Minibinder design against RNA polymerase subunit Rpo11

The target is DNA-directed RNA polymerase subunit Rpo11 from Caldisphaera sp.

Target sequence: MPENEINISKTEQGVYKIEIKGEDHTMGNLLANILQTLDGVNIAYYEVPHPLEDRIFLYMDLNEGINPIEKIKEALNKIKEINSDFKNRYLFKSKEKGLEVEE

Starting binder sequence: MRRRRRDDDEEEEEEDDEDEDEEEIEDLREVANQIVDEIEEMLRQNNGDDGDDDTRRRIRFALINALVFRRLVRRLMADIRRNRR

All structures and binding outcomes here are computed, with no measured affinities behind them.

Round 1 makes the mutation L72I in the starting design, which is the first parent (the best design so far). L72, in the binder's second helix, rests against target M27, L31 and L76. Predicted binding is probably reduced, and the leucine stays. Isoleucine reaches the same three residues, so the contacts do not explain the difference, though its branch near the backbone may suit this helical site less well.

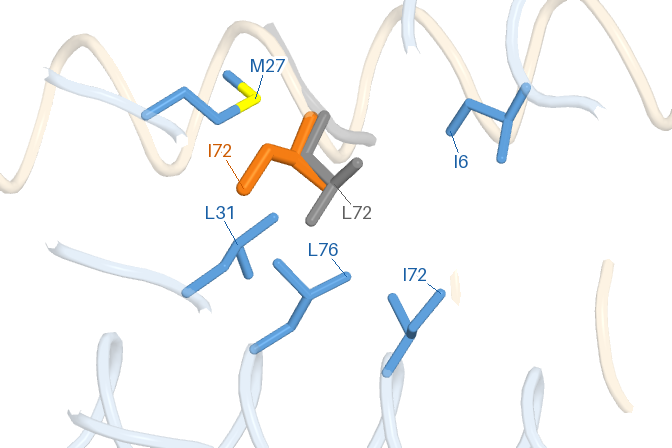
L72I beside target M27, L31 and L76, with the old side chain in gray, the new one in orange and target residues in blue. In every panel, a dashed line is a polar contact in that particular model; a bond that most other predictions lack is treated as absent in the text.

Round 2 tests R82V near the binder's C-terminus, where the arginine lies against target E3 and hydrogen bonds to its backbone. Predicted affinity is far lower. Valine only grazes target N4, and binder R75 loses its packing against target E5. A short side chain seems unable to reach along the target's N-terminal loop.

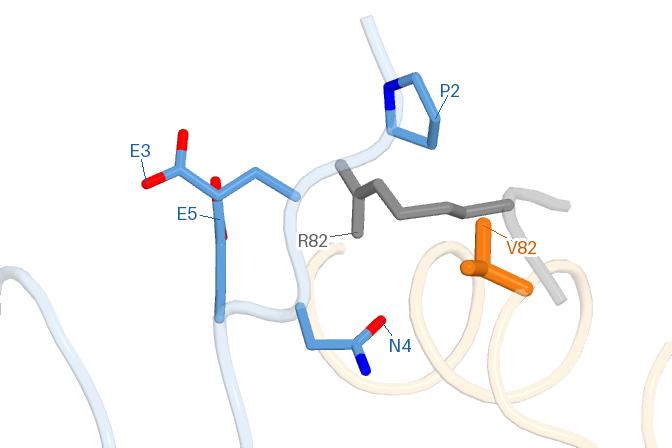
R82V with target P2, E3, N4 and E5.

In round 3, R58Q replaces a second-helix arginine that leans on target F86. The variant outperforms the parent in silico and takes its place. Glutamine still touches F86, while binder R82 loses its hydrogen bond to target E3, so the contacts offer no clear reason for the gain. One possibility is that a neutral residue sits more comfortably near target K93.

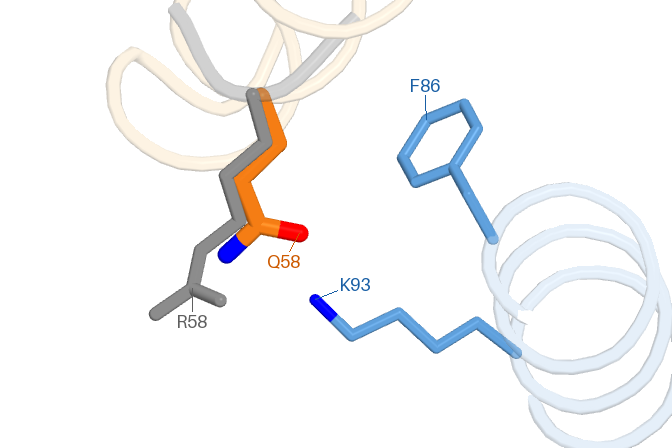
R58Q with target F86 and K93.

Round 4 introduces L72D at the binder leucine that meets target M27, L31 and L76. The mutation is computed to be strongly unfavorable and is dropped. No reliable bound arrangement emerges. Aspartate would put a charge among hydrophobic side chains, probably giving up both its surrounding water and the leucine's packing.

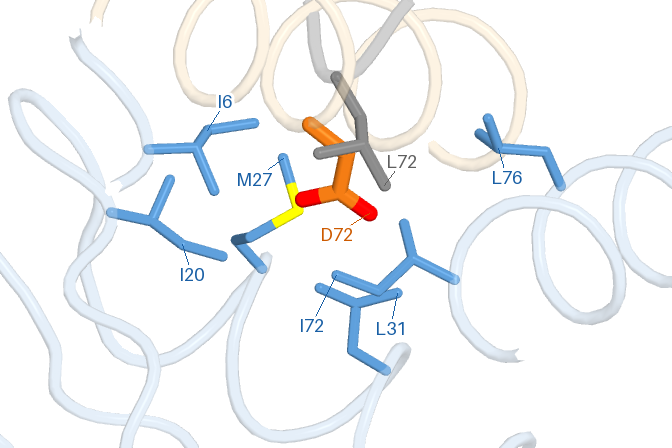
L72D, overlaid on the parent's pose, with target M27, L31, I72 and L76.

Round 5 tries I59L in the second helix, where the parent's isoleucine contacts target F86. Predicted affinity decreases sharply, so I59 is retained. Leucine touches both F86 and Y90 of the target, binder T55 also reaches Y90, and binder R82 recovers its hydrogen bond to target E3. These added contacts leave the loss unexplained, and they show that touching more of the target need not improve a design.

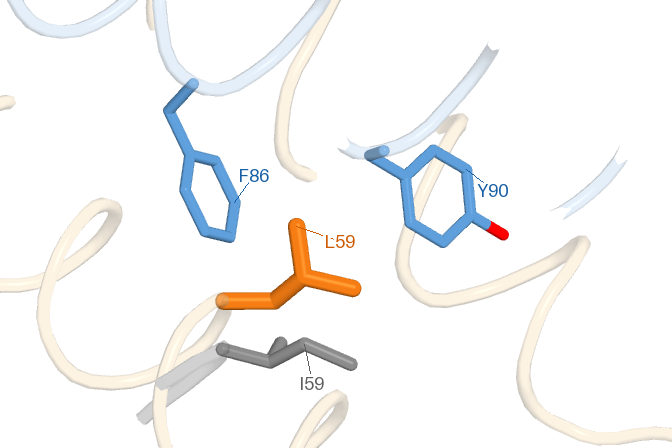
I59L with target F86 and Y90.

Round 6 is R75G. This second-helix arginine forms salt bridges with target E5 and E23, hydrogen bonds to the backbone of K21 and G22, and lies against I6. Predicted binding is greatly reduced. Glycine barely reaches I6, and the damage spreads: binder L76 loses target I6, and binder D79 loses target N4 and its hydrogen bond to the E5 backbone. A new hydrogen bond from binder T55 to target K93 does not compensate. The arginine appears to anchor this end of the helix.

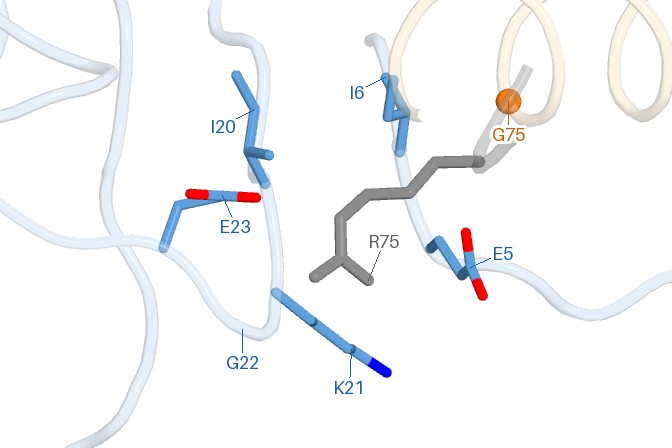
R75G with target E5, I6, K21, G22 and E23.

Round 7 reverses a charge with D49R, in a binder loop that makes no lasting contact with the target. Predicted binding is essentially unchanged, and the parent stands. Arginine finds no steady partner either, which probably explains why the charge matters so little here.

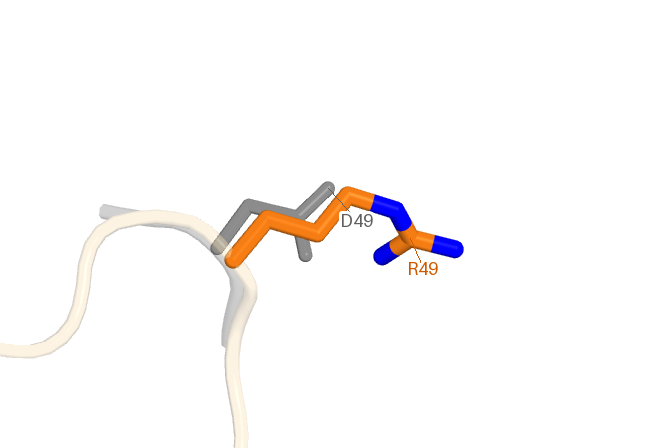
D49R, with no target residue near enough to be drawn.

In round 8, F69A removes a second-helix aromatic ring that sits against target L76 and I79. Predicted affinity increases, and the variant, carrying both R58Q and F69A, becomes the parent. Alanine keeps the I79 contact. Binder L72 now reaches target I72 and binder I39 reaches target N83, although binder E24 also comes near the like-charged target E70. The ring may have been too bulky to let the helices settle closely onto the target.

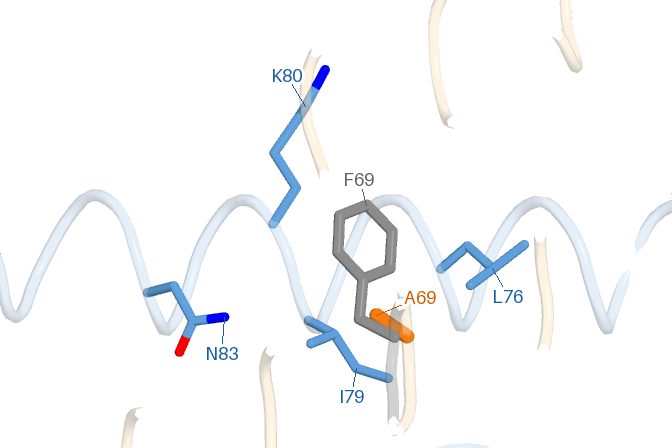
F69A with target L76, I79, K80 and N83.

Round 9 repeats R75G on the new parent, where the arginine still pairs with target E5 and E23 and bonds to the K21 and G22 backbone. The variant underperforms badly in silico and is discarded. This time the model cannot place the binder with confidence. The gain from F69A apparently cannot stand in for the arginine's polar network.

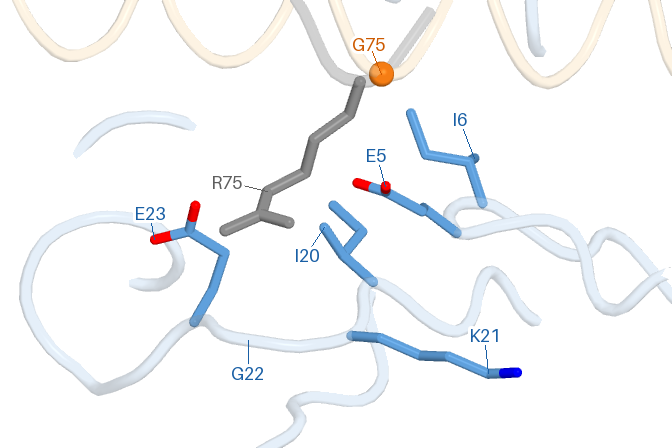
R75G, overlaid on the parent's pose, with target E5, I6, K21, G22 and E23.

Round 10 makes A66L at a second-helix alanine that only brushes target N83. Predicted affinity is much lower, so the alanine stays. The variant has no dependable docked structure, which leaves the cause uncertain. The light contact may mark a tight gap with no room for leucine.

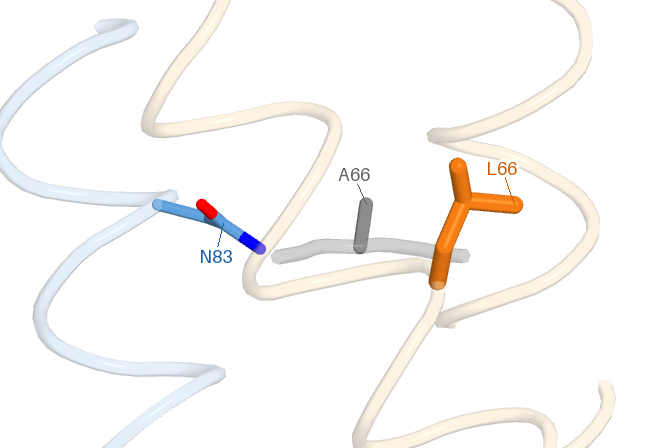
A66L, overlaid on the parent's pose, with target N83.

Round 11 moves to the binder's first helix with V31E, where valine lies against target K80. Predicted binding stays about the same, and the mutation is not carried forward. Glutamate keeps that contact and adds a salt bridge to K80. The cost of drawing charged groups away from water may cancel what the pairing provides.

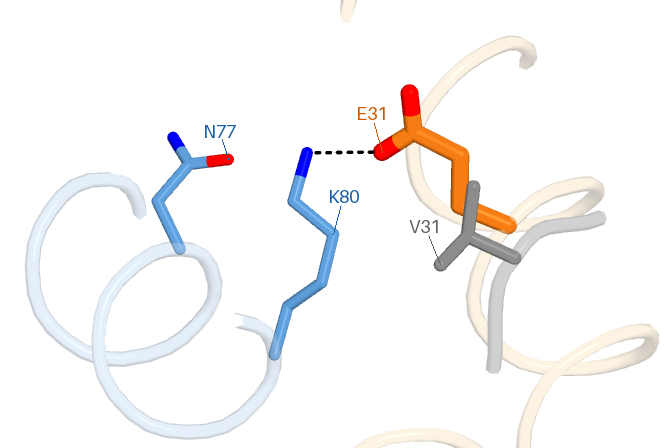
V31E with target N77 and K80.

Round 12 tests R82W. In the current parent, R82 runs along target P2 and E3 and hydrogen bonds to the E3 backbone. The change is computed to be unfavorable and is set aside. Tryptophan still rests on E3 but loses P2 and the hydrogen bond, and binder I39 loses target N83. Its bulk seems to replace only part of what a long, flexible, positive side chain offers this acidic loop.

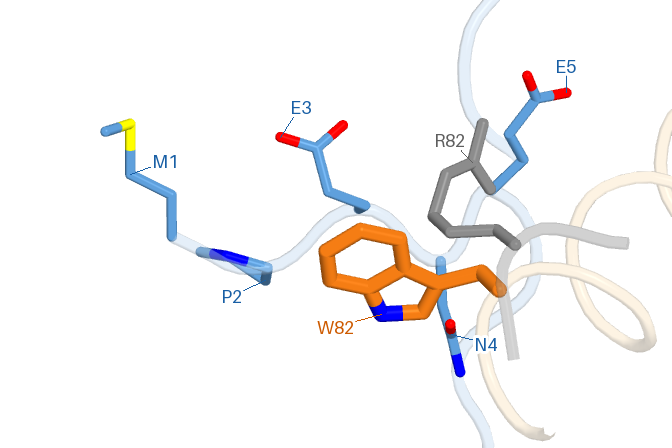
R82W with target P2, E3, N4 and E5.

In round 13, L76F enlarges a binder leucine in the second helix that contacts target I6. Predicted affinity falls steeply, and the parent is kept. Phenylalanine touches target I6, I69 and I72, but binder L72 loses its own contact with target I72. The ring may crowd the site and displace its neighbor from the closer fit seen after F69A.

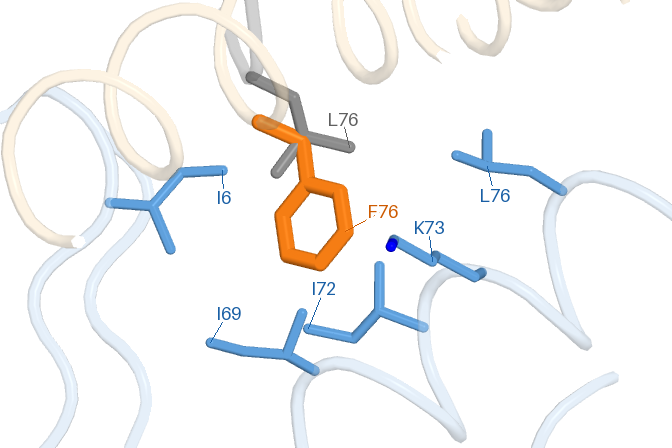
L76F with target I6, I69 and I72.

Round 14 applies R75A to the binder arginine that bridges target E5 and E23 and bonds to the K21 and G22 backbone. Predicted binding is heavily reduced, so R75 remains. Alanine retains only the I6 contact. Binder L76 gains target I72, but binder D79 loses its contacts with target N4 and E5. Since alanine suits a helix well, the losses with both alanine and glycine point to the missing arginine side chain more than to backbone flexibility.

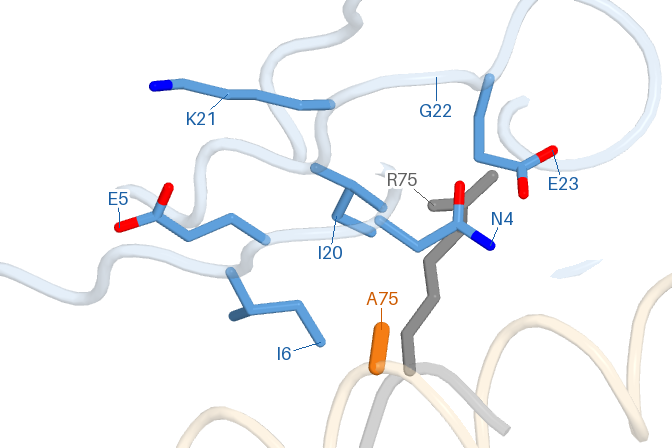
R75A with target N4, E5, I6, K21, G22 and E23.

Round 15 tries V68K, at a second-helix valine nestled against target T26, M27 and L30. The variant falls far short of the parent in silico, and no trustworthy complex is obtained. Although target E23 and D24 are nearby, the immediate surface is largely nonpolar and probably accommodates a long, charged lysine poorly.

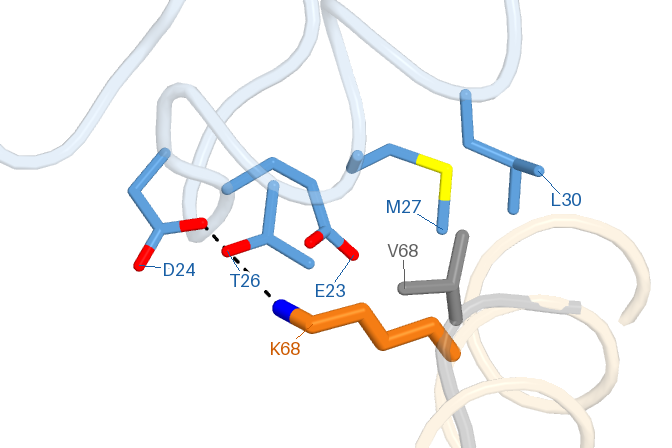
V68K, overlaid on the parent's pose, with target E23, D24, T26, M27 and L30.

Round 16 repeats R82V, now with the arginine contacting target P2 and E3 and bonding to the E3 backbone. Predicted affinity is far lower than the parent's, and R82 is kept. Valine makes only glancing contact with target E3 and N4. Its large loss in both backgrounds, against a milder one for tryptophan, suggests that reach matters here along with polarity.

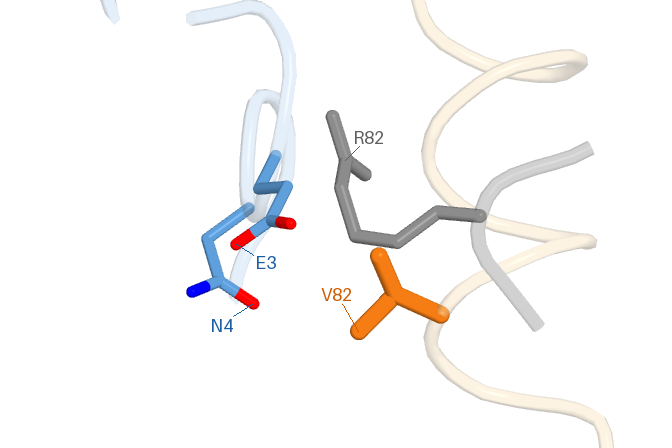
R82V, with the old binder overlaid on the new pose, beside target E3 and N4.

Round 17 makes I39L in the first helix, where isoleucine touches target N83. Predicted affinity shows no clear change, so the parent stands. Leucine contacts target F86 instead, apparently trading one modest contact for another of similar value.

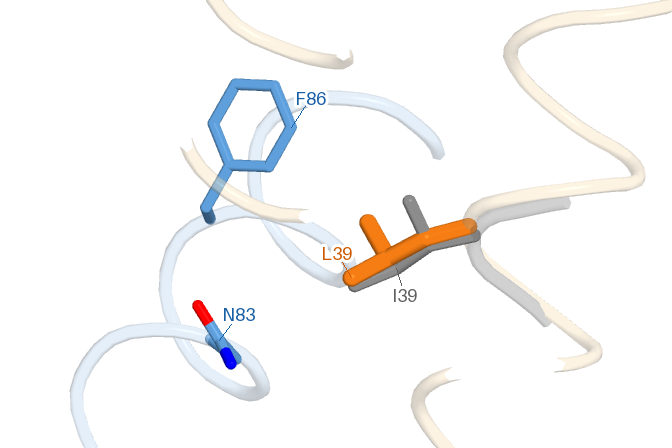
I39L with target N83 and F86.

Round 18 introduces A62T at a second-helix alanine that sits against target F86. The mutation is computed to be highly unfavorable and is not adopted. Threonine touches target N83 and F86 and gains a backbone hydrogen bond with N83, while binder T55 bonds to target K93. The added contacts do not account for the loss, though a branched, polar residue may fit this close approach poorly.

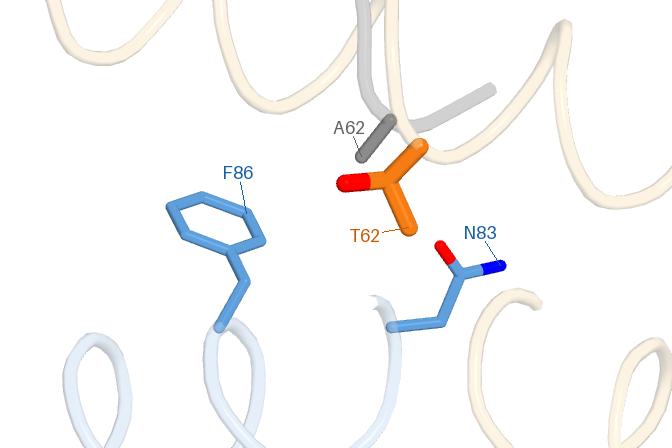
A62T with target N83 and F86.

The best design overall is the round 8 variant, carrying R58Q and F69A. It outperforms the starting design in silico, and its interface is predicted with confidence.

Final binder sequence: MRRRRRDDDEEEEEEDDEDEDEEEIEDLREVANQIVDEIEEMLRQNNGDDGDDDTRRQIRFALINALVARRLVRRLMADIRRNRR

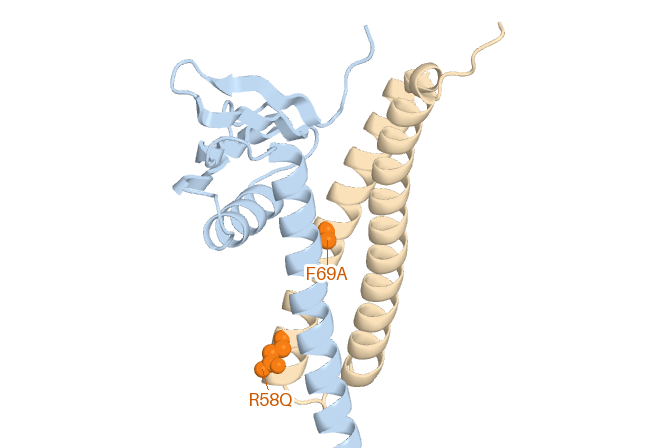
The final complex, with the target in pale blue, the binder in pale orange and the side chains that differ from the start as orange spheres.

Against this target, the predictions favor a second helix that combines a polar anchor with closely fitted hydrophobic residues. The anchor is binder R75, which engages target E5, E23 and the K21 and G22 backbone, supported by binder D79 and R82 along the target's N-terminal loop. Both arginines are best kept. The hydrophobic center favors binder V68 against target T26, M27 and L30, binder L72 against target M27, L31, I72 and L76, and binder L76 against target I6. Charges at 68 or 72 and an aromatic ring at 76 are changes to avoid.

Along the target helix bearing I79, N83 and F86, the predictions favor alanine at binder positions 62, 66 and 69 over the larger residues compared, along with glutamine at 58 and isoleucine at 59. Binder positions 31, 39 and 49 tolerate the mutations tried, without a predicted gain. Extra contacts or an added salt bridge do not by themselves raise predicted affinity, and the favored design leaves room for its helices to lie close to the target.